# Designing a two-helix minibinder against GreA: lessons from paired edits

A glutamate at the edge of a hydrophobic patch gives this site its character: in the starting model, two basic side chains of the binder reach it at once. The target is the transcription elongation factor GreA from Clostridia, a protein that helps stalled RNA polymerase resume transcription. The binder is a 65-residue minibinder.

Target sequence (GreA): MNNTLTEENVKKLREELDYRMTVKRAEIAKEKLVAAAHGDRSENAEYKEACANYRENDNRIQYLLTMISTATIIDDKDLDKSMLGINGKARIKFIEDDDEITVTLVTTMDLDPENMLISIESDLGKALSGKKAGDIVEVNAPGENYTVEILEIL

Starting binder sequence: SRVMRILVKIFLQPFENPGMDPEDLKKKGKKFLKWLKKQIEKFGIDDDEQLKELIKKLKELIEKL

That glutamate is the target's E144. The binder's R2 and K9, both on helix 1, formed salt bridges with it, and R2 also paired with the target's D97. Further along helix 1, V3, I6, L7, I10 and F11 covered a greasy strip of the target that included F94, I101, M116, I118 and L124. Q13 and P14 sat near the helix's end, over the target's S122, D123 and T108. Helix 2 added K28, F32 and W35 around the target's loop residues M109, L111, P113 and E114.

Everything below, structures and outcomes alike, was computed by a structural model and never measured, so treat each effect as likely but unverified. Each variant was built on the best design so far, called the reference, which changed only when a variant was predicted to be better. Every variant carried two edits, so credit or blame usually belongs to the pair.

## L7M and Q13M

This variant was predicted to bind about as well as the reference, which stayed in place. Both edits were on helix 1. L7 had touched the target's I101 and M116; M7 gave up I101 but reached P113 and I118. Q13 had hydrogen-bonded to D123, both side chain and backbone, while M13 only made contact with E121 and S122. Greasy contact gained at one position may have offset polar contact lost at the other.

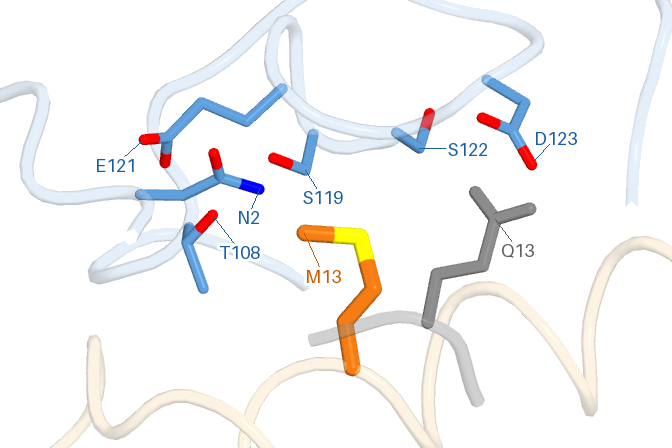
Close-up of Q13M, with the old side chain gray, the new one orange and the target's residues, among them E121, S122 and D123, blue. These views use one predicted model apiece and draw its polar contacts as dashes; the description keeps to bonds found in a majority of the models.

## F11A and K28V

The pair had no clear predicted effect, and the reference was kept. F11, on helix 1, had lain against the target's L111, P113 and I118; A11 made only slight contact with the first two. On helix 2, K28 had hydrogen-bonded to the backbone of M109, which valine's side chain cannot do. So much lost contact might suggest a penalty. A new salt bridge from the binder's R5 to E144 may have compensated.

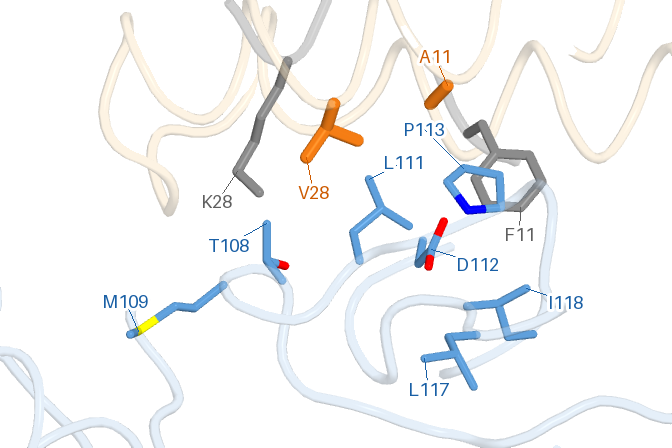
Close-up of F11A and K28V beside the target's M109, L111, P113 and I118.

## R2I and M20L

Predicted binding was again roughly level, and the reference did not change. R2, near the start of helix 1, had bridged the target's D97 and E144 and hydrogen-bonded to the backbone of N145. I2 still touched both acids but could not pair with their charge. In the loop between the helices, L20 kept M20's contact with T108. R5 picked up a salt bridge with E144, which may explain why losing the charge at position 2 cost so little.

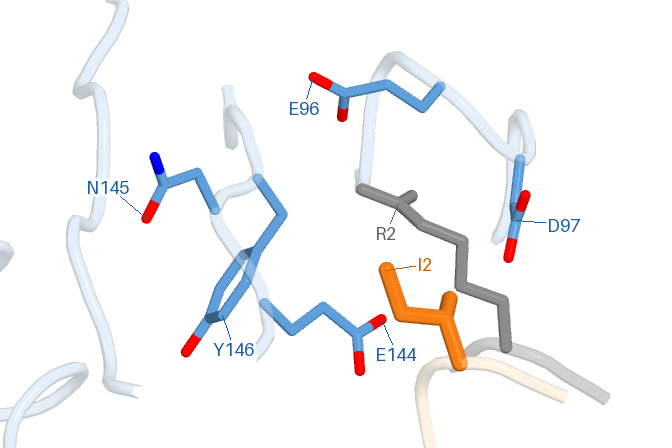
Close-up of R2I near the target's D97, E144, N145 and Y146.

## D24Y and K28R

This variant was predicted to be on a par with the reference, so nothing was carried forward. Both edits were on helix 2. D24 had formed a salt bridge with the target's R60; Y24 gave that up and rested against M109 instead. R28 kept the hydrogen bond to the backbone of M109 and added one to that of L111. Arginine, like lysine, is long and charged, so it plausibly filled the same role.

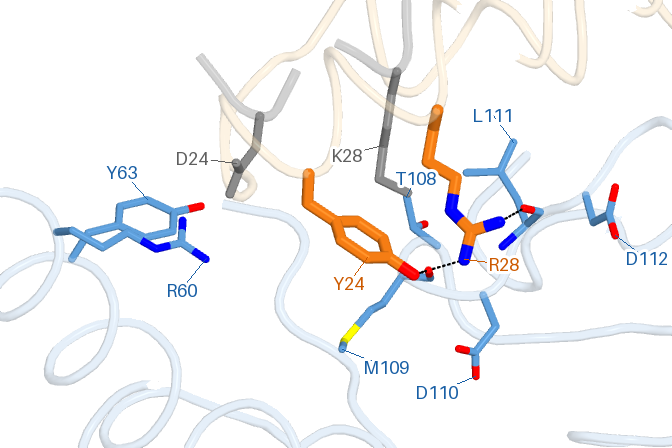
Close-up of K28R and D24Y with the target's R60, M109 and L111.

## R5Q and F11A

Here too the prediction showed no real difference, and the reference stood. R5 had made only marginal contact with the target's E144, and Q5 made no lasting contact at all. A11 retained P113 but lost L111 and I118. Elsewhere, the binder's K31 formed a salt bridge with E114. This was the second pairing in which F11A was tolerated, which suggests that the large ring at position 11 contributed less than its contacts implied.

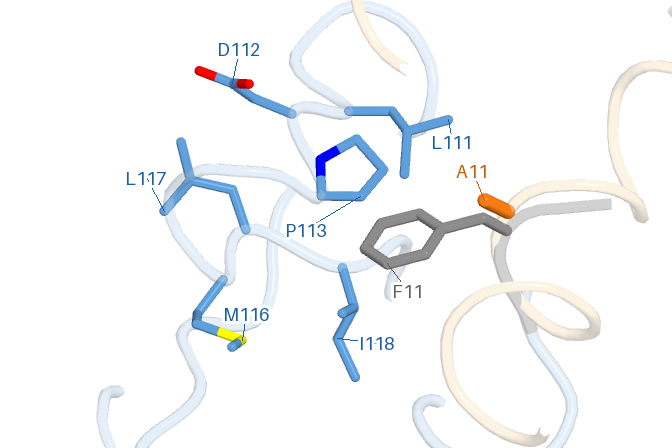
Close-up of F11A against the target's L111, P113 and I118.

## I10W and F11I

The variant was a poorer predicted binder, and the reference was retained. W10 touched more of the target than I10 had, adding F94, I101 and a hydrogen bond to Y146 to the existing I118 and L124. I11, however, kept only P113, and the neighboring L7 and K28 lost contacts with I101 and L111. The bulk of tryptophan may have disturbed its surroundings, though the two edits cannot be separated.

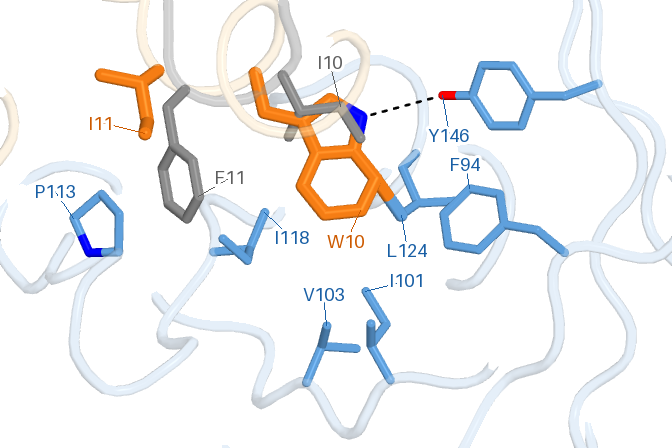
Close-up of I10W and F11I among the target's F94, I118, L124 and Y146.

## I10V and F11M

This variant was predicted to stabilize the complex, and it became the new reference. V10, one carbon smaller than isoleucine, still met the target's I118 and L124. M11 kept P113 and I118, exchanged L111 for M116, and was accompanied by new contacts to L111 from the binder's P14 and F15. Flexible methionine beside a slightly smaller neighbor may have suited this greasy surface, but the gain belongs to the pair.

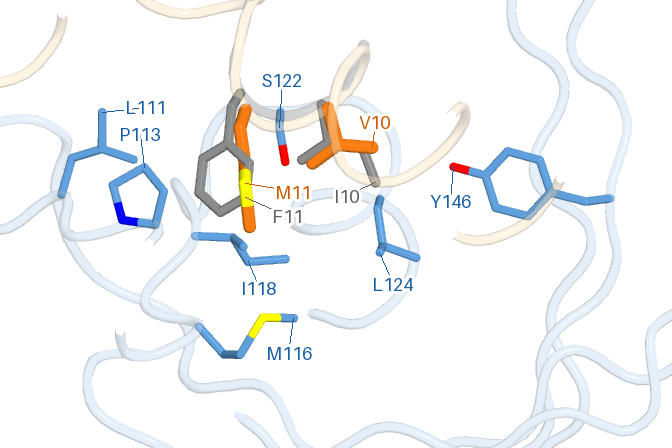
Close-up of F11M and I10V near the target's P113, M116, I118 and L124.

## R2K and K28A

Against the new reference, this pair was predicted to destabilize the complex, and it was set aside. K2 still touched the target's D97, but the salt bridge and the hydrogen bond to N145's backbone were gone. A28 had no lasting contact, whereas K28 had hydrogen-bonded to the backbone of M109. The loss of polar contacts at both ends of the interface is a plausible cause. A new salt bridge between D24 and R60 did not make up for it.

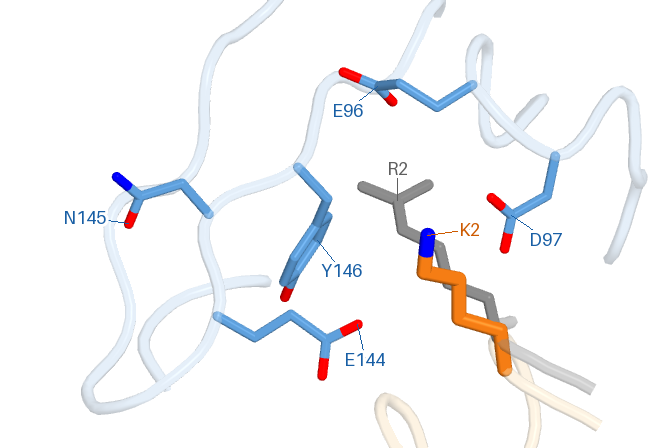
Close-up of R2K by the target's D97, E144 and N145.

## N17D and K28F

Predicted binding held steady, and the reference remained. In the loop, D17 made firmer contact with the target's M1 than N17 had. On helix 2, F28 traded the hydrogen bond to M109's backbone for contact with L111 and P113. These are greasy neighbors, so an aromatic ring could plausibly replace the polar contact there.

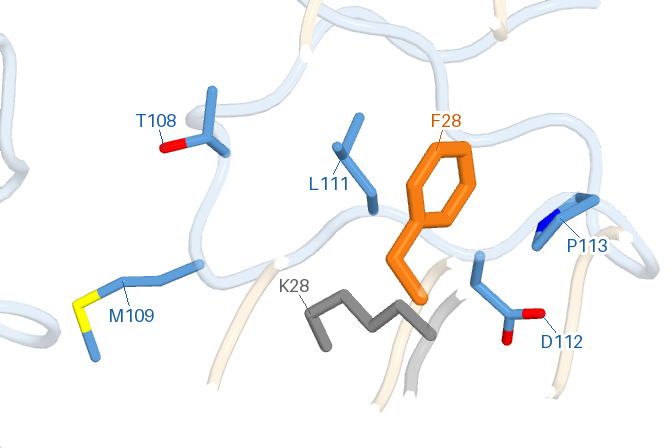
Close-up of K28F over the target's M109, L111 and P113.

## V3I and P14W

This was a poorer predicted binder, and the reference was not replaced. I3 kept the target's F94 and D99 and swapped D97 for I101. W14 touched the same T108 and L111 that P14 had. The direct contacts therefore do not explain the result. The binder did shift on the target, and L7, V10 and M11 each lost a greasy contact; added bulk at the two sites may have forced that shift.

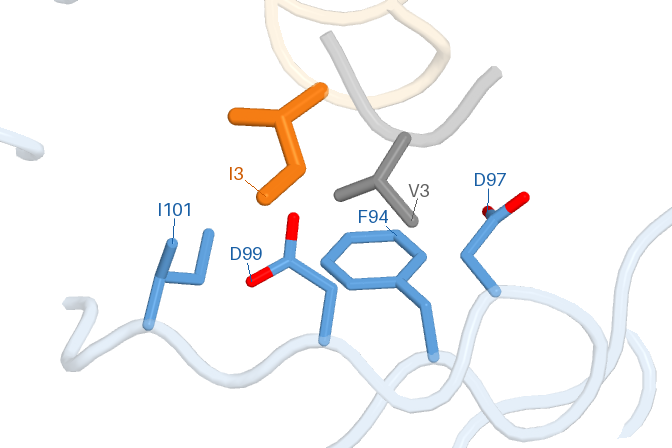
Close-up of V3I with the target's F94, D97, D99 and I101.

## V3W and W35I

The pair was predicted to be far worse, and the reference carried on. W3 reached the target's F94, D99 and I101, much as I3 had, and I35 on helix 2 kept W35's contact with E114. The trouble showed elsewhere: M11 lost M116, while P14 and F15 lost L111. Tryptophan may simply have been too large for position 3, but W35I could share the blame.

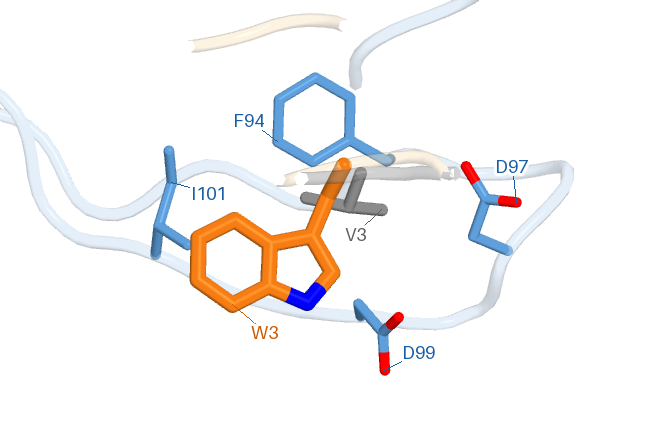
Close-up of V3W with the target's F94, D97, D99 and I101.

## M11F and W35Y

This variant was predicted to weaken binding, so M11 and W35 were kept. F11 touched more target residues than M11, adding L111 and L117 to P113, M116 and I118. Y35 held E114 and gained P113. More contact did not bring a better prediction, and the contacts offer no clear reason beyond F15's lost hold on L111.

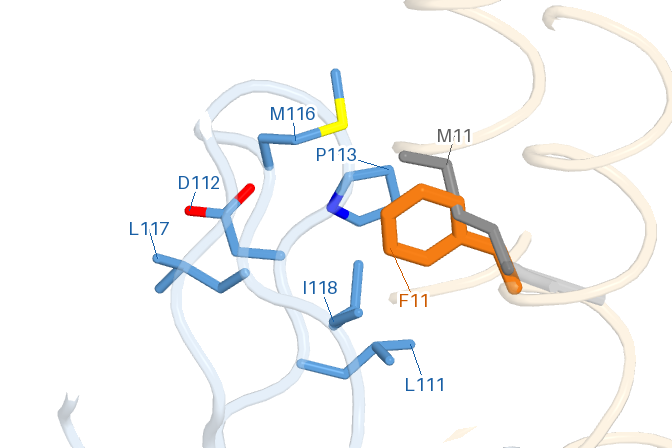
Close-up of M11F against the target's L111, P113, M116 and I118.

## V10G and K28W

The predicted loss was large, and the reference was unchanged. G10 has no side chain, and the contacts V10 had made with the target's I118 and L124 disappeared. W28 gave up the hydrogen bond to M109's backbone for contact with L111. The binder also shifted, and new salt bridges from R2 to E96 and R5 to E144 did not rescue it. The hole left in the greasy center is a likely contributor.

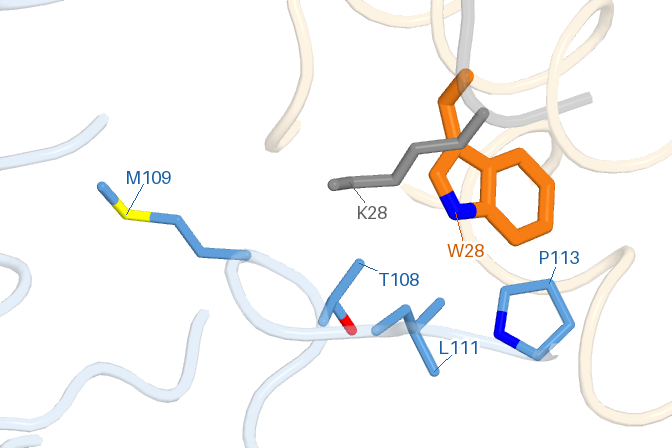
Close-up of K28W beside the target's M109, L111 and P113.

## P14N and D24S

This pair too was predicted to be far worse, and it was dropped. N14 still touched the target's T108 and L111, as P14 had. S24 brushed R60, where D24 had lightly met M109. Neither change looks costly by itself, but L7, V10 and M11 lost greasy contacts with I101, L124 and M116. Why the prediction fell so far is not clear from the contacts.

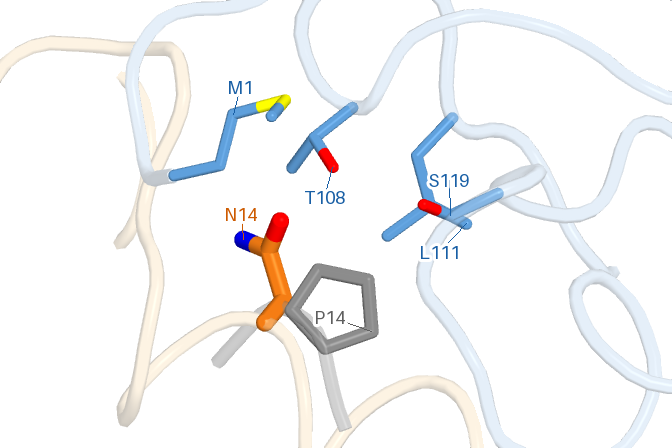
Close-up of P14N near the target's T108 and L111.

## K9N and F32A

The variant was predicted to be worse than the reference, which stayed. On helix 1, K9 had formed a salt bridge with the target's E144; uncharged N9 made no lasting contact. On helix 2, A32 kept only a trace of F32's contact with P113, though W35 moved in to touch that proline. Losing a charge pair and a ring together plausibly explains the drop, in unknown shares.

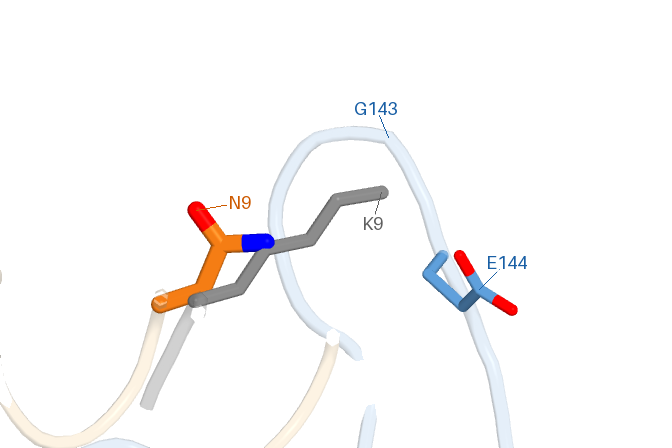
Close-up of K9N near the target's G143 and E144.

## K28W and F32W

Predicted binding was far poorer, and the reference held. W28 lay against the target's L111 and P113 in place of K28's hydrogen bond to M109's backbone, and W32 stayed on P113, as F32 had. D24 even gained a salt bridge with R60. Two bulky tryptophans on the same face of helix 2 may have been hard to fit, since phenylalanine at position 28 had been tolerated.

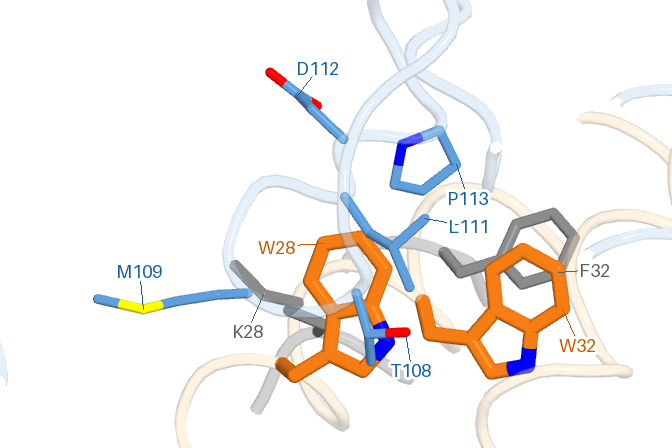
Close-up of K28W and F32W around the target's M109, L111 and P113.

## I6V and Q13R

This variant was a better predicted binder and became the reference. V6 kept the target's F94 and Y146 and gave up E144. R13 replaced Q13's hydrogen bonds to D123 with one to the backbone of E121, despite sitting near the like-charged K126. The binder shifted, and R2 gained contact with F94, E144 and Y146. That broader hold by R2 may account for the improvement, though neither edit can be credited alone.

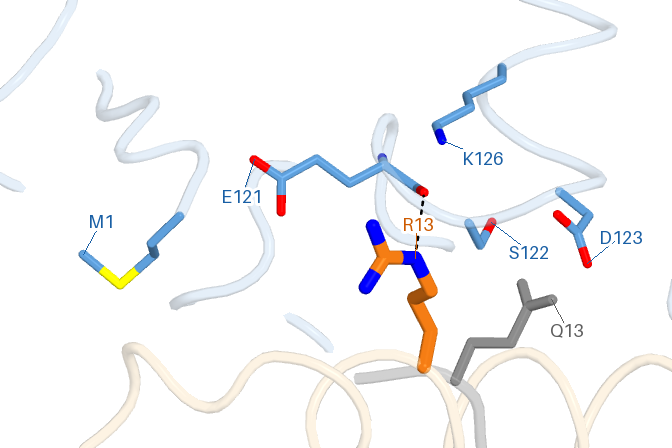
Close-up of Q13R with the target's E121, S122, D123 and K126.

## The best design

The best design carried four edits, I6V, I10V, F11M and Q13R, and was predicted to bind far better than the starting design.

Best binder sequence: SRVMRVLVKVMLRPFENPGMDPEDLKKKGKKFLKWLKKQIEKFGIDDDEQLKELIKKLKELIEKL

In its model, R2 formed salt bridges with the target's D97 and E144, and R5 and K9 also paired with E144. On helix 2, D24 paired with R60, and K31 with D112 and E114.

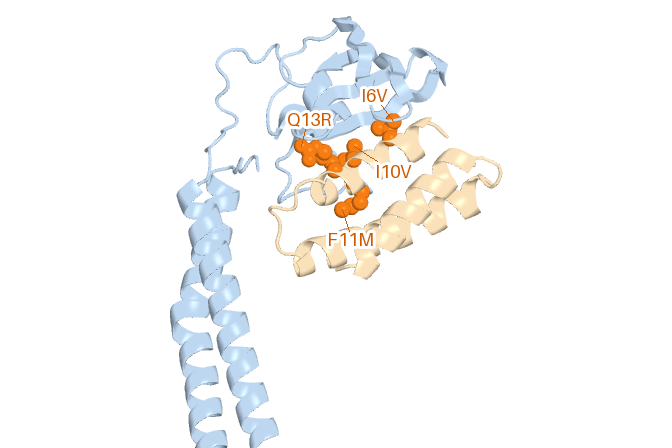
The whole complex, target pale blue and binder pale orange, with the side chains that differ from the starting design as orange spheres.

## What this target wants from a binder

The predictions favor a basic cluster at the start of helix 1, facing the target's D97 and E144. Arginine at position 2 looks like the safest choice: isoleucine was tolerated once, but lysine appeared in a poorer pair. Lysine at position 9 is worth keeping, though its loss was tested only alongside F32A.

The middle of helix 1 calls for modest greasy side chains against F94, I118 and their neighbors. Valine served at positions 3, 6 and 10, while tryptophan at 3 or 10, and glycine at 10, came with poorer predictions. Methionine at position 11 was part of an improved pair; alanine had been neutral there in the starting background, and isoleucine and a return to phenylalanine both appeared in weaker variants. At position 13, arginine accompanied a gain, even with K126 nearby. Proline at 14 is best left alone, since both replacements sat in poorer pairs.

On helix 2, position 28 was forgiving: arginine, valine and phenylalanine were all neutral, but alanine appeared in a worse variant and tryptophan in two far worse ones. Phenylalanine at 32 and tryptophan at 35 remain the sensible defaults, with the caution that their replacements were never tested alone.

The broader lesson is that counting contacts is not enough. Several bulky edits touched as much of the target as before, or more, and were still predicted to bind less well. For this site, the predictions favor well-placed charge at the acidic edge, compact greasy side chains in the middle, and restraint with tryptophan.